Nanobody design against a Pseudomonadota TIR domain-containing protein

A tryptophan on a strand of the target sits beside a helical face that mixes isoleucines with charged side chains. This is the site for a nanobody binder against a TIR domain-containing protein from Pseudomonadota. All structures and binding effects here, however plausible, are computed rather than measured.

Target sequence: MPEFITRDELRQIAAKRTPSERASIRKTASERPLEGSTFLSHSTKDEDLVIGSTIILENHGAKVYTDKVDPEMPPYTTEKTASLLKTRIRQTKRFVLLASKNSKESRWVPWELGVADGFKSIDKIALFPSADDTNDMTWATWEYLGLYPRIVWGPMRGKEKPLWMVWDHKTNTATPLSDWLAGW

Starting nanobody: QVQLVESGGGLVQAGGSLRLSCAASRRSSSLYAMAWFRQAPGKEREFVAKIEWSDGSTTYGDSVKGRFTISRDKGKNTVYLQMDSLKPEDTAVYYCAADRFPDPLSGESGYTYWGQGTQVTVSS

Computed backbone of the complex, before any changes:
Amino acid sequence: MPEFITRDELRQIAAKRTPSERASIRKTASERPLEGSTFLSHSTKDEDLVIGSTIILENHGAKVYTDKVDPEMPPYTTEKTASLLKTRIRQTKRFVLLASKNSKESRWVPWELGVADGFKSIDKIALFPSADDTNDMTWATWEYLGLYPRIVWGPMRGKEKPLWMVWDHKTNTATPLSDWLAGW
Amino acid sequence: QVQLVESGGGLVQAGGSLRLSCAASRRSSSLYAMAWFRQAPGKEREFVAKIEWSDGSTTYGDSVKGRFTISRDKGKNTVYLQMDSLKPEDTAVYYCAADRFPDPLSGESGYTYWGQGTQVTVSS
Repeated sequence: MPEFITRDELRQIAAKRTPSERASIRKTASERPLEGSTFLSHSTKDEDLVIGSTIILENHGAKVYTDKVDPEMPPYTTEKTASLLKTRIRQTKRFVLLASKNSKESRWVPWELGVADGFKSIDKIALFPSADDTNDMTWATWEYLGLYPRIVWGPMRGKEKPLWMVWDHKTNTATPLSDWLAGW
Repeated sequence: QVQLVESGGGLVQAGGSLRLSCAASRRSSSLYAMAWFRQAPGKEREFVAKIEWSDGSTTYGDSVKGRFTISRDKGKNTVYLQMDSLKPEDTAVYYCAADRFPDPLSGESGYTYWGQGTQVTVSS
């Protein structure tokens, strides 16, 4: 069975880098050109998970972009702010939601995910779920989150070793993460 | 979260043998690797042995090749270190380590989960 990475594991991946390396990763992700990039969306409650998730994605070929806009404030507090976020989502190649139990409590995550779904085909959208408990996956199918495939770790048919994959839980099909990130 | 518990350490005379065990508290078919490290007083932590969980491939530190054997029992989620022909310079705290998935920095020094260690003392 595929498994979610835990929040602690994401923090540990980040912690293996120096503070200077972590700052550089975050700065690059916020300043990167949008074209060709993967937009990593997250709740402010998950800010400490951004570096670890970026490392995993970039180790598999992503150019990660993340917006510094405060997710606790609606991104559409002005028409201009909402319009800019729509443009950023439209111009990035892929959309990845860094998801946790916090995601279903965020006012802005459903909106950003809905905008991404409106501009992108399903094969360009994935959840990147993280667990507090390695066996609690029930929240990831709650409401609109159940519509999307997810980035998980585990065995895959035809592969000798476990790997990161984008798993469509509804059809039980999967694509290696590097292949998913490389595809058109 | 993975918890690692080492056992089997103790006092042994030079030339003797010990077998260390390390049990992971959570069962997972997705473990990438488990490893043993050791640290003698006043020295840097040293890689001892690694076993990849899926295929059982092993890697050994130069100082223990031919004398130590790492093995695993997937059903018990446990790794073993059989230490033969022990020398006084093998005296150290032995630590079990594990990762669930690869990280470029996890090589022989960057594991995510660590045990508390078990003392091995080899007397002359």

Numbering is sequential along each chain, not an antibody scheme. Swaps are always in the binder, and the template is the best design so far.

The starting binder works mainly through CDR3. Its F101 lies against target I5, E9, I13, W164 and the tryptophan, W153. Its R100 forms salt bridges with target E3 and E9, while its D99 and D103 pair with target K16, and D103 also with target R17.

Variant 1. With S28Y/D99I/P102Q, predicted binding gets far worse. No reliable pose emerges. In the template, CDR3 D99 pairs with target K16, P102 rests on target W153, and CDR1 S28 only grazes target E3. Losing the charge pair or the rigid proline could matter, but the swaps cannot be separated.

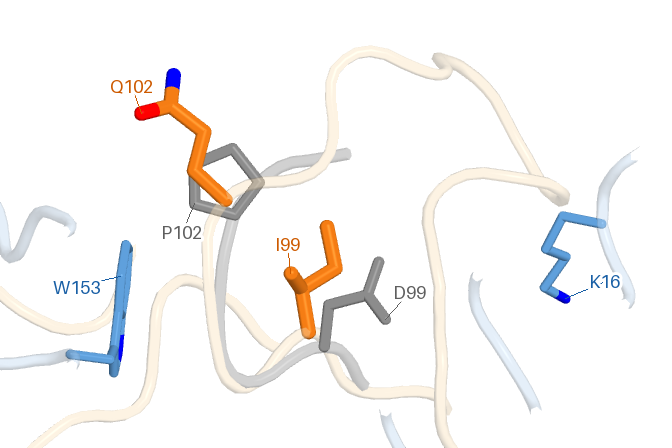
P102Q and D99I with target K16 and W153; old side chains are gray, new ones orange and target residues blue. Here and below, any dashes link polar atoms that lie close in one sampled model; the text counts only contacts that most of the models share.

Variant 2. L105K is expected to strengthen binding. The CDR3 leucine lies against target K16 and R17; lysine keeps the R17 contact and reaches target E21 for a salt bridge. That pairing may outweigh the lost backbone hydrogen bond from binder G110 to target K16. This becomes the template.

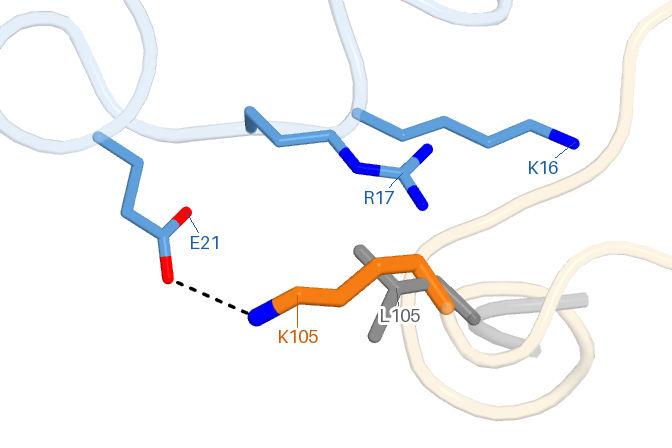
L105K with target K16, R17 and E21.

Variant 3. Against the template, R100Y/F101I/T112E comes out far worse in prediction. It has no dependable pose. These CDR3 swaps remove the arginine that pairs with target E3 and E9, shrink the ring lying on target W153 and W164, and put an acid beside target Q12. Any of them could contribute.

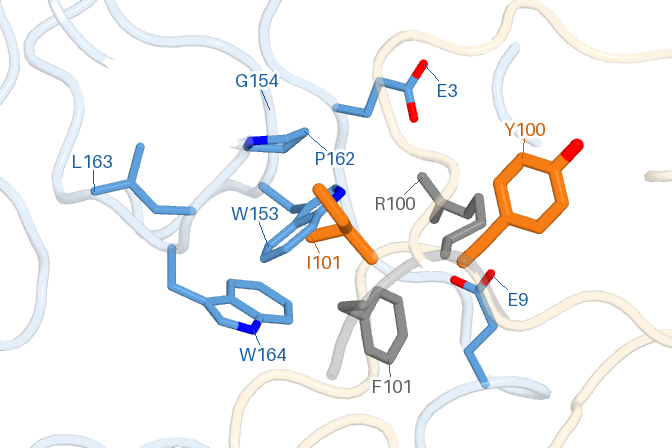
R100Y and F101I, laid onto the earlier design's pose, with target residues including E3, E9, W153 and W164.

Variant 4. Grafting S109R onto the template loosens its predicted grip. The CDR3 serine makes no lasting contact, and arginine merely brushes target K16 and T18. Binder R100 also loses its hydrogen bonds to target F4 and W153. Extra positive charge near target K16 may unsettle the loop.

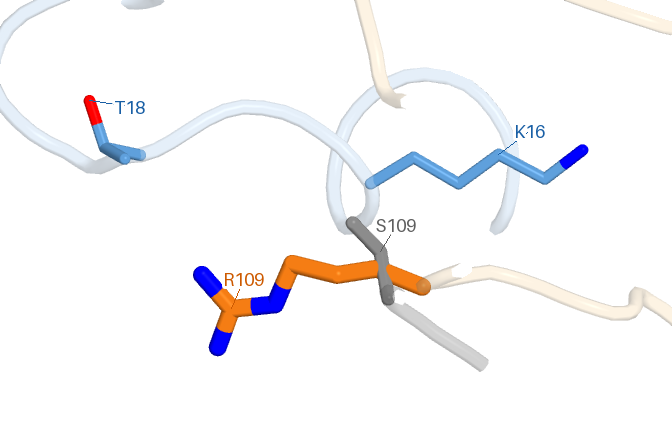
S109R with target K16 and T18.

Variant 5. When it comes to P102Y, modelled binding gets far worse. Proline sits against target W153, whereas the larger tyrosine hardly reaches it, and binder K105 loses target R17 and E21. Proline probably helps shape CDR3 in a way an aromatic ring cannot.

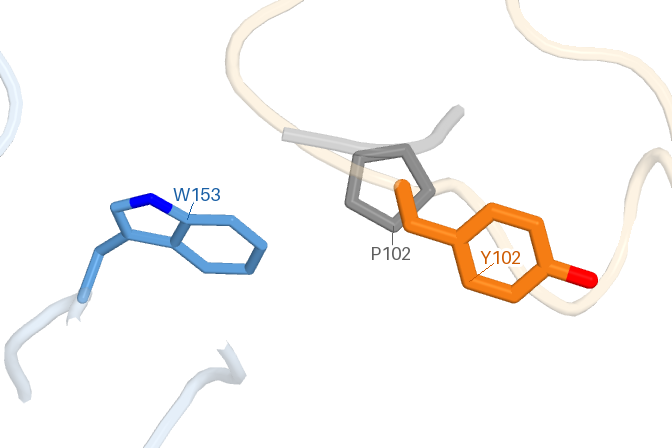
P102Y with target W153.

Variant 6. The prediction is that S30F/Y32W/G110L strengthens binding. In CDR1, F30 covers target M1, E3 and P155, where serine makes only glancing contact; position 32 has no stable partner before or after. In CDR3, L110 lies along target Q12, I13 and K16 and adds a backbone hydrogen bond to Q12, where glycine only skims K16.

Binder P104 gains target I13 and I56, while the salt bridges from binder D55 to target K161 and binder D99 to target K16 disappear. Broader nonpolar burial plausibly explains the gain, though no single swap can be credited. The template takes all three.

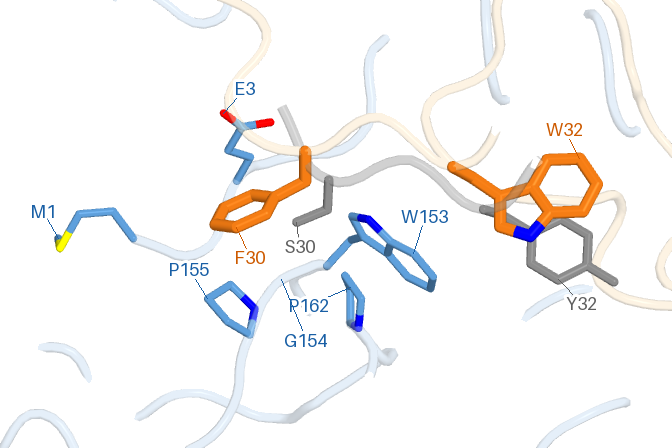
S30F and Y32W with target residues including M1, E3, W153 and P155.

Variant 7. Compared with the template, S54T/F101D/Y111F is computed to bind far worse. No convincing pose is found. CDR2 S54 and CDR3 Y111 are marginal in the template, near target K161 and Q12 respectively. The likeliest culprit, though not isolated, is F101D, which puts a charge into a largely nonpolar pocket beside acidic target E9.

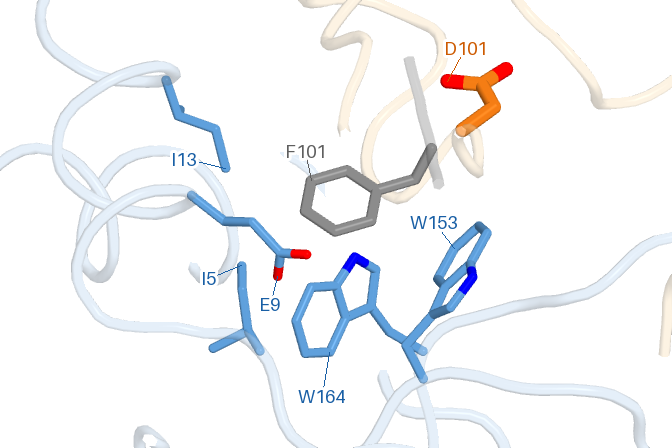
F101D with target I5, E9, I13, W153 and W164.

Variant 8. Putting K105L into the template leaves its predicted grip about the same. Lysine now rests on target R17 and N59, without the earlier E21 salt bridge, and leucine rests on target R17 and I55. With that bridge absent, either side chain seems to serve. The template keeps K105.

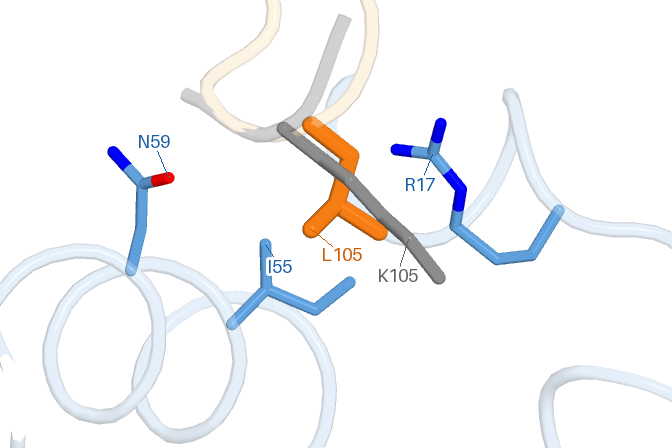
K105L with target R17, I55 and N59.

Variant 9. With P104L, predicted binding gets far worse. This CDR3 proline nestles against target I13, I55 and I56, but leucine shifts to target N59, and binder L110 loses target Q12. New salt bridges from binder E52 and D55 to target K161 do not compensate. The compact ring probably supplies both fit and loop shape.

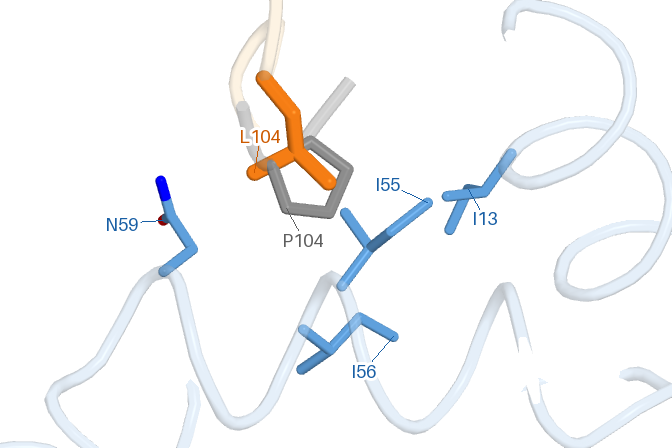
P104L with target I13, I55, I56 and N59.

Variant 10. R27D is expected to leave binding essentially unchanged. The CDR1 arginine only brushes target E3 and N135. Aspartate hydrogen-bonds to N135, while binder L110 stops packing against target Q12. This edge position appears to tolerate either charge, and R27 stays.

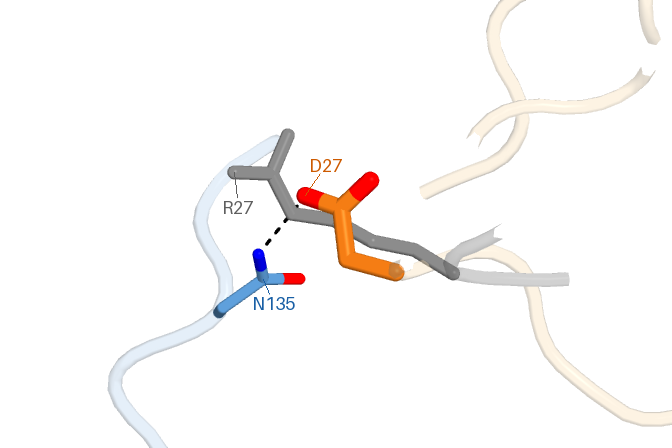
R27D with target N135.

Variant 11. Against the template, F30K comes out roughly equivalent in prediction. Lysine keeps the phenylalanine's contact with target P155 but gives up target M1 and E3. Binder W32 settles onto target W153 and K161, which may offset the loss. The template keeps F30.

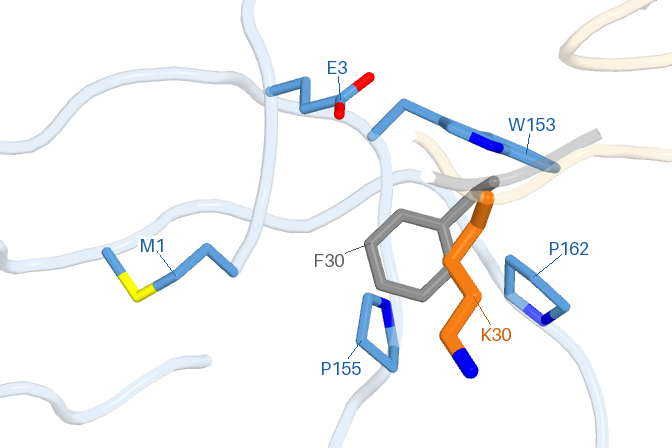
F30K with target M1, E3, W153, P155 and P162.

Variant 12. Grafting F101Y onto the template loosens its predicted grip. Tyrosine keeps target I13 and W153 but loses the phenylalanine's contacts with target I5, E9 and W164. The pocket seems too snug or too nonpolar for even an added hydroxyl.

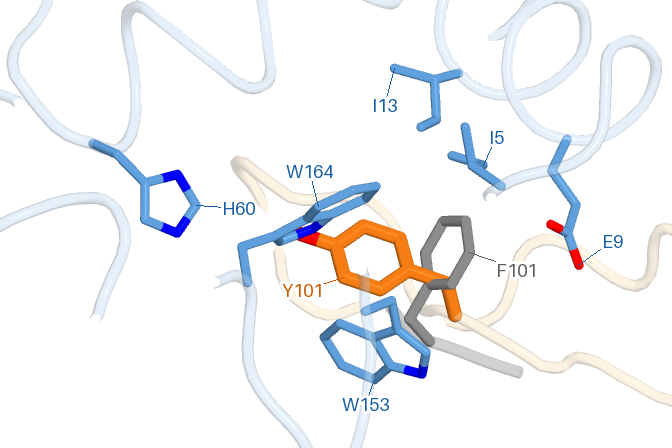
F101Y with target residues including I5, E9, I13, W153 and W164.

Variant 13. When it comes to F30R/K105L/L110G, modelled binding gets far worse. R30 keeps only target P155, L105 lies on target K16 and R17, and G110 gives up leucine's hold on target Q12, I13 and K16. Binder F101 also loses target I13. Since K105L and a basic residue at 30 are each tolerated alone, suspicion falls on L110G, although the combination could be responsible.

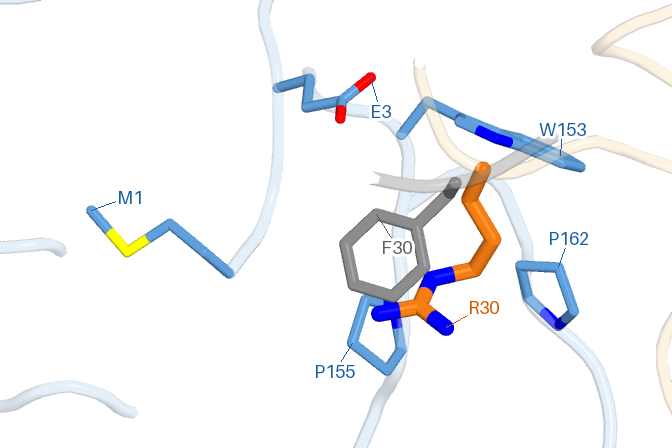
F30R with target M1, E3, W153, P155 and P162.

Variant 14. The prediction is that D55G leaves binding about where it is. The CDR2 aspartate only grazes target K161 and glycine makes no lasting contact, so there is apparently little to lose. D55 stays.

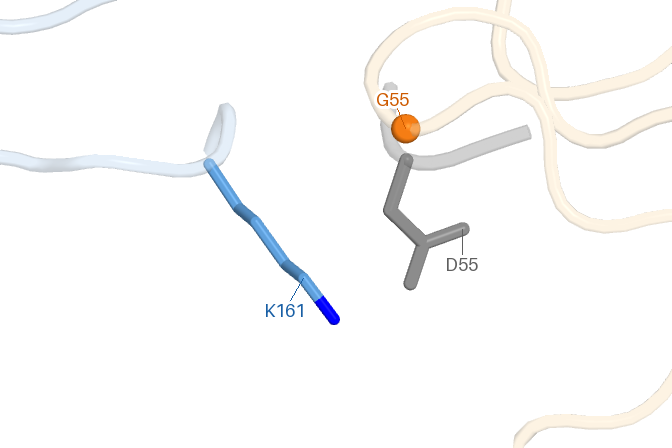
D55G with target K161.

Variant 15. Compared with the template, T112I is computed to bind better. Both CDR3 side chains lie against target E9 and Q12, but isoleucine may cover their aliphatic portions more fully. Binder W32 also gains target W153, K161 and P162, while binder K105 loses target R17. The local contacts alone do not settle the cause. The swap is kept.

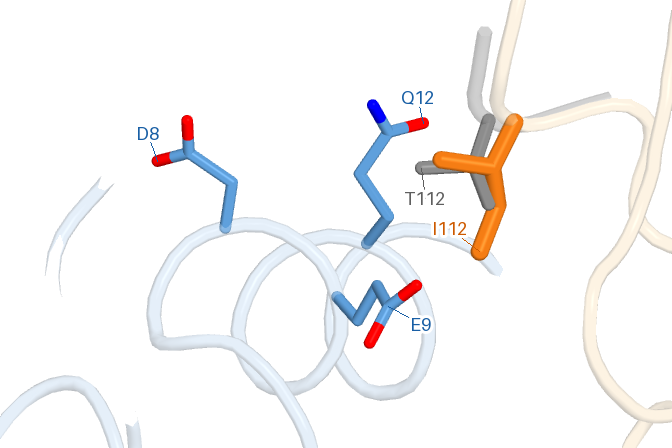
T112I with target D8, E9 and Q12.

Variant 15 is the best design overall. It carries S30F/Y32W/L105K/G110L/T112I, has a confidently modelled interface and is predicted to bind far better than the start.

Final nanobody: QVQLVESGGGLVQAGGSLRLSCAASRRSSFLWAMAWFRQAPGKEREFVAKIEWSDGSTTYGDSVKGRFTISRDKGKNTVYLQMDSLKPEDTAVYYCAADRFPDPKSGESLYIYWGQGTQVTVSS

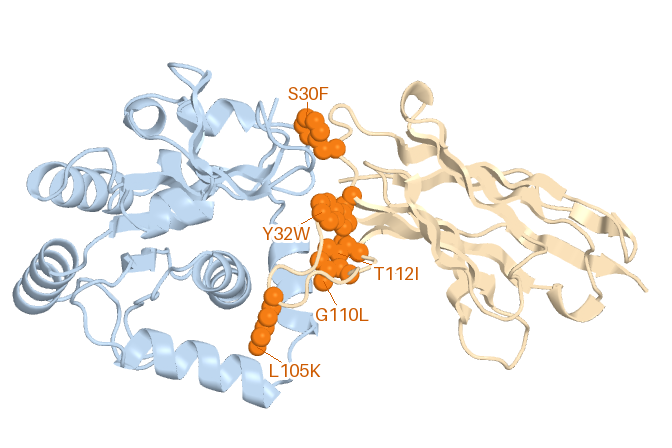
The final complex, with the target pale blue, the binder pale orange and side chains that differ from the start as orange spheres.

For this target, the predictions favor a CDR3 with phenylalanine at 101, in the pocket around target I5, I13, W153 and W164, and prolines at 102 and 104, against target W153 and the helical isoleucines. Binder R100 pairs with target E3 and E9, and binder D103 with target R17, though neither is tested alone.

Around that core, the predictions favor isoleucine at binder 112 and probably leucine at 110, along the target helix bearing E9, Q12 and K16. Binder F30 and W32 extend the contact to target P155 and P162, although lysine also serves at 30. Binder positions 27 and 55 tolerate the swaps tried, and lysine at 105 is favored when it reaches target E21. The changes to avoid are a polar group at binder 101, bulky replacements for either proline, and arginine at 109.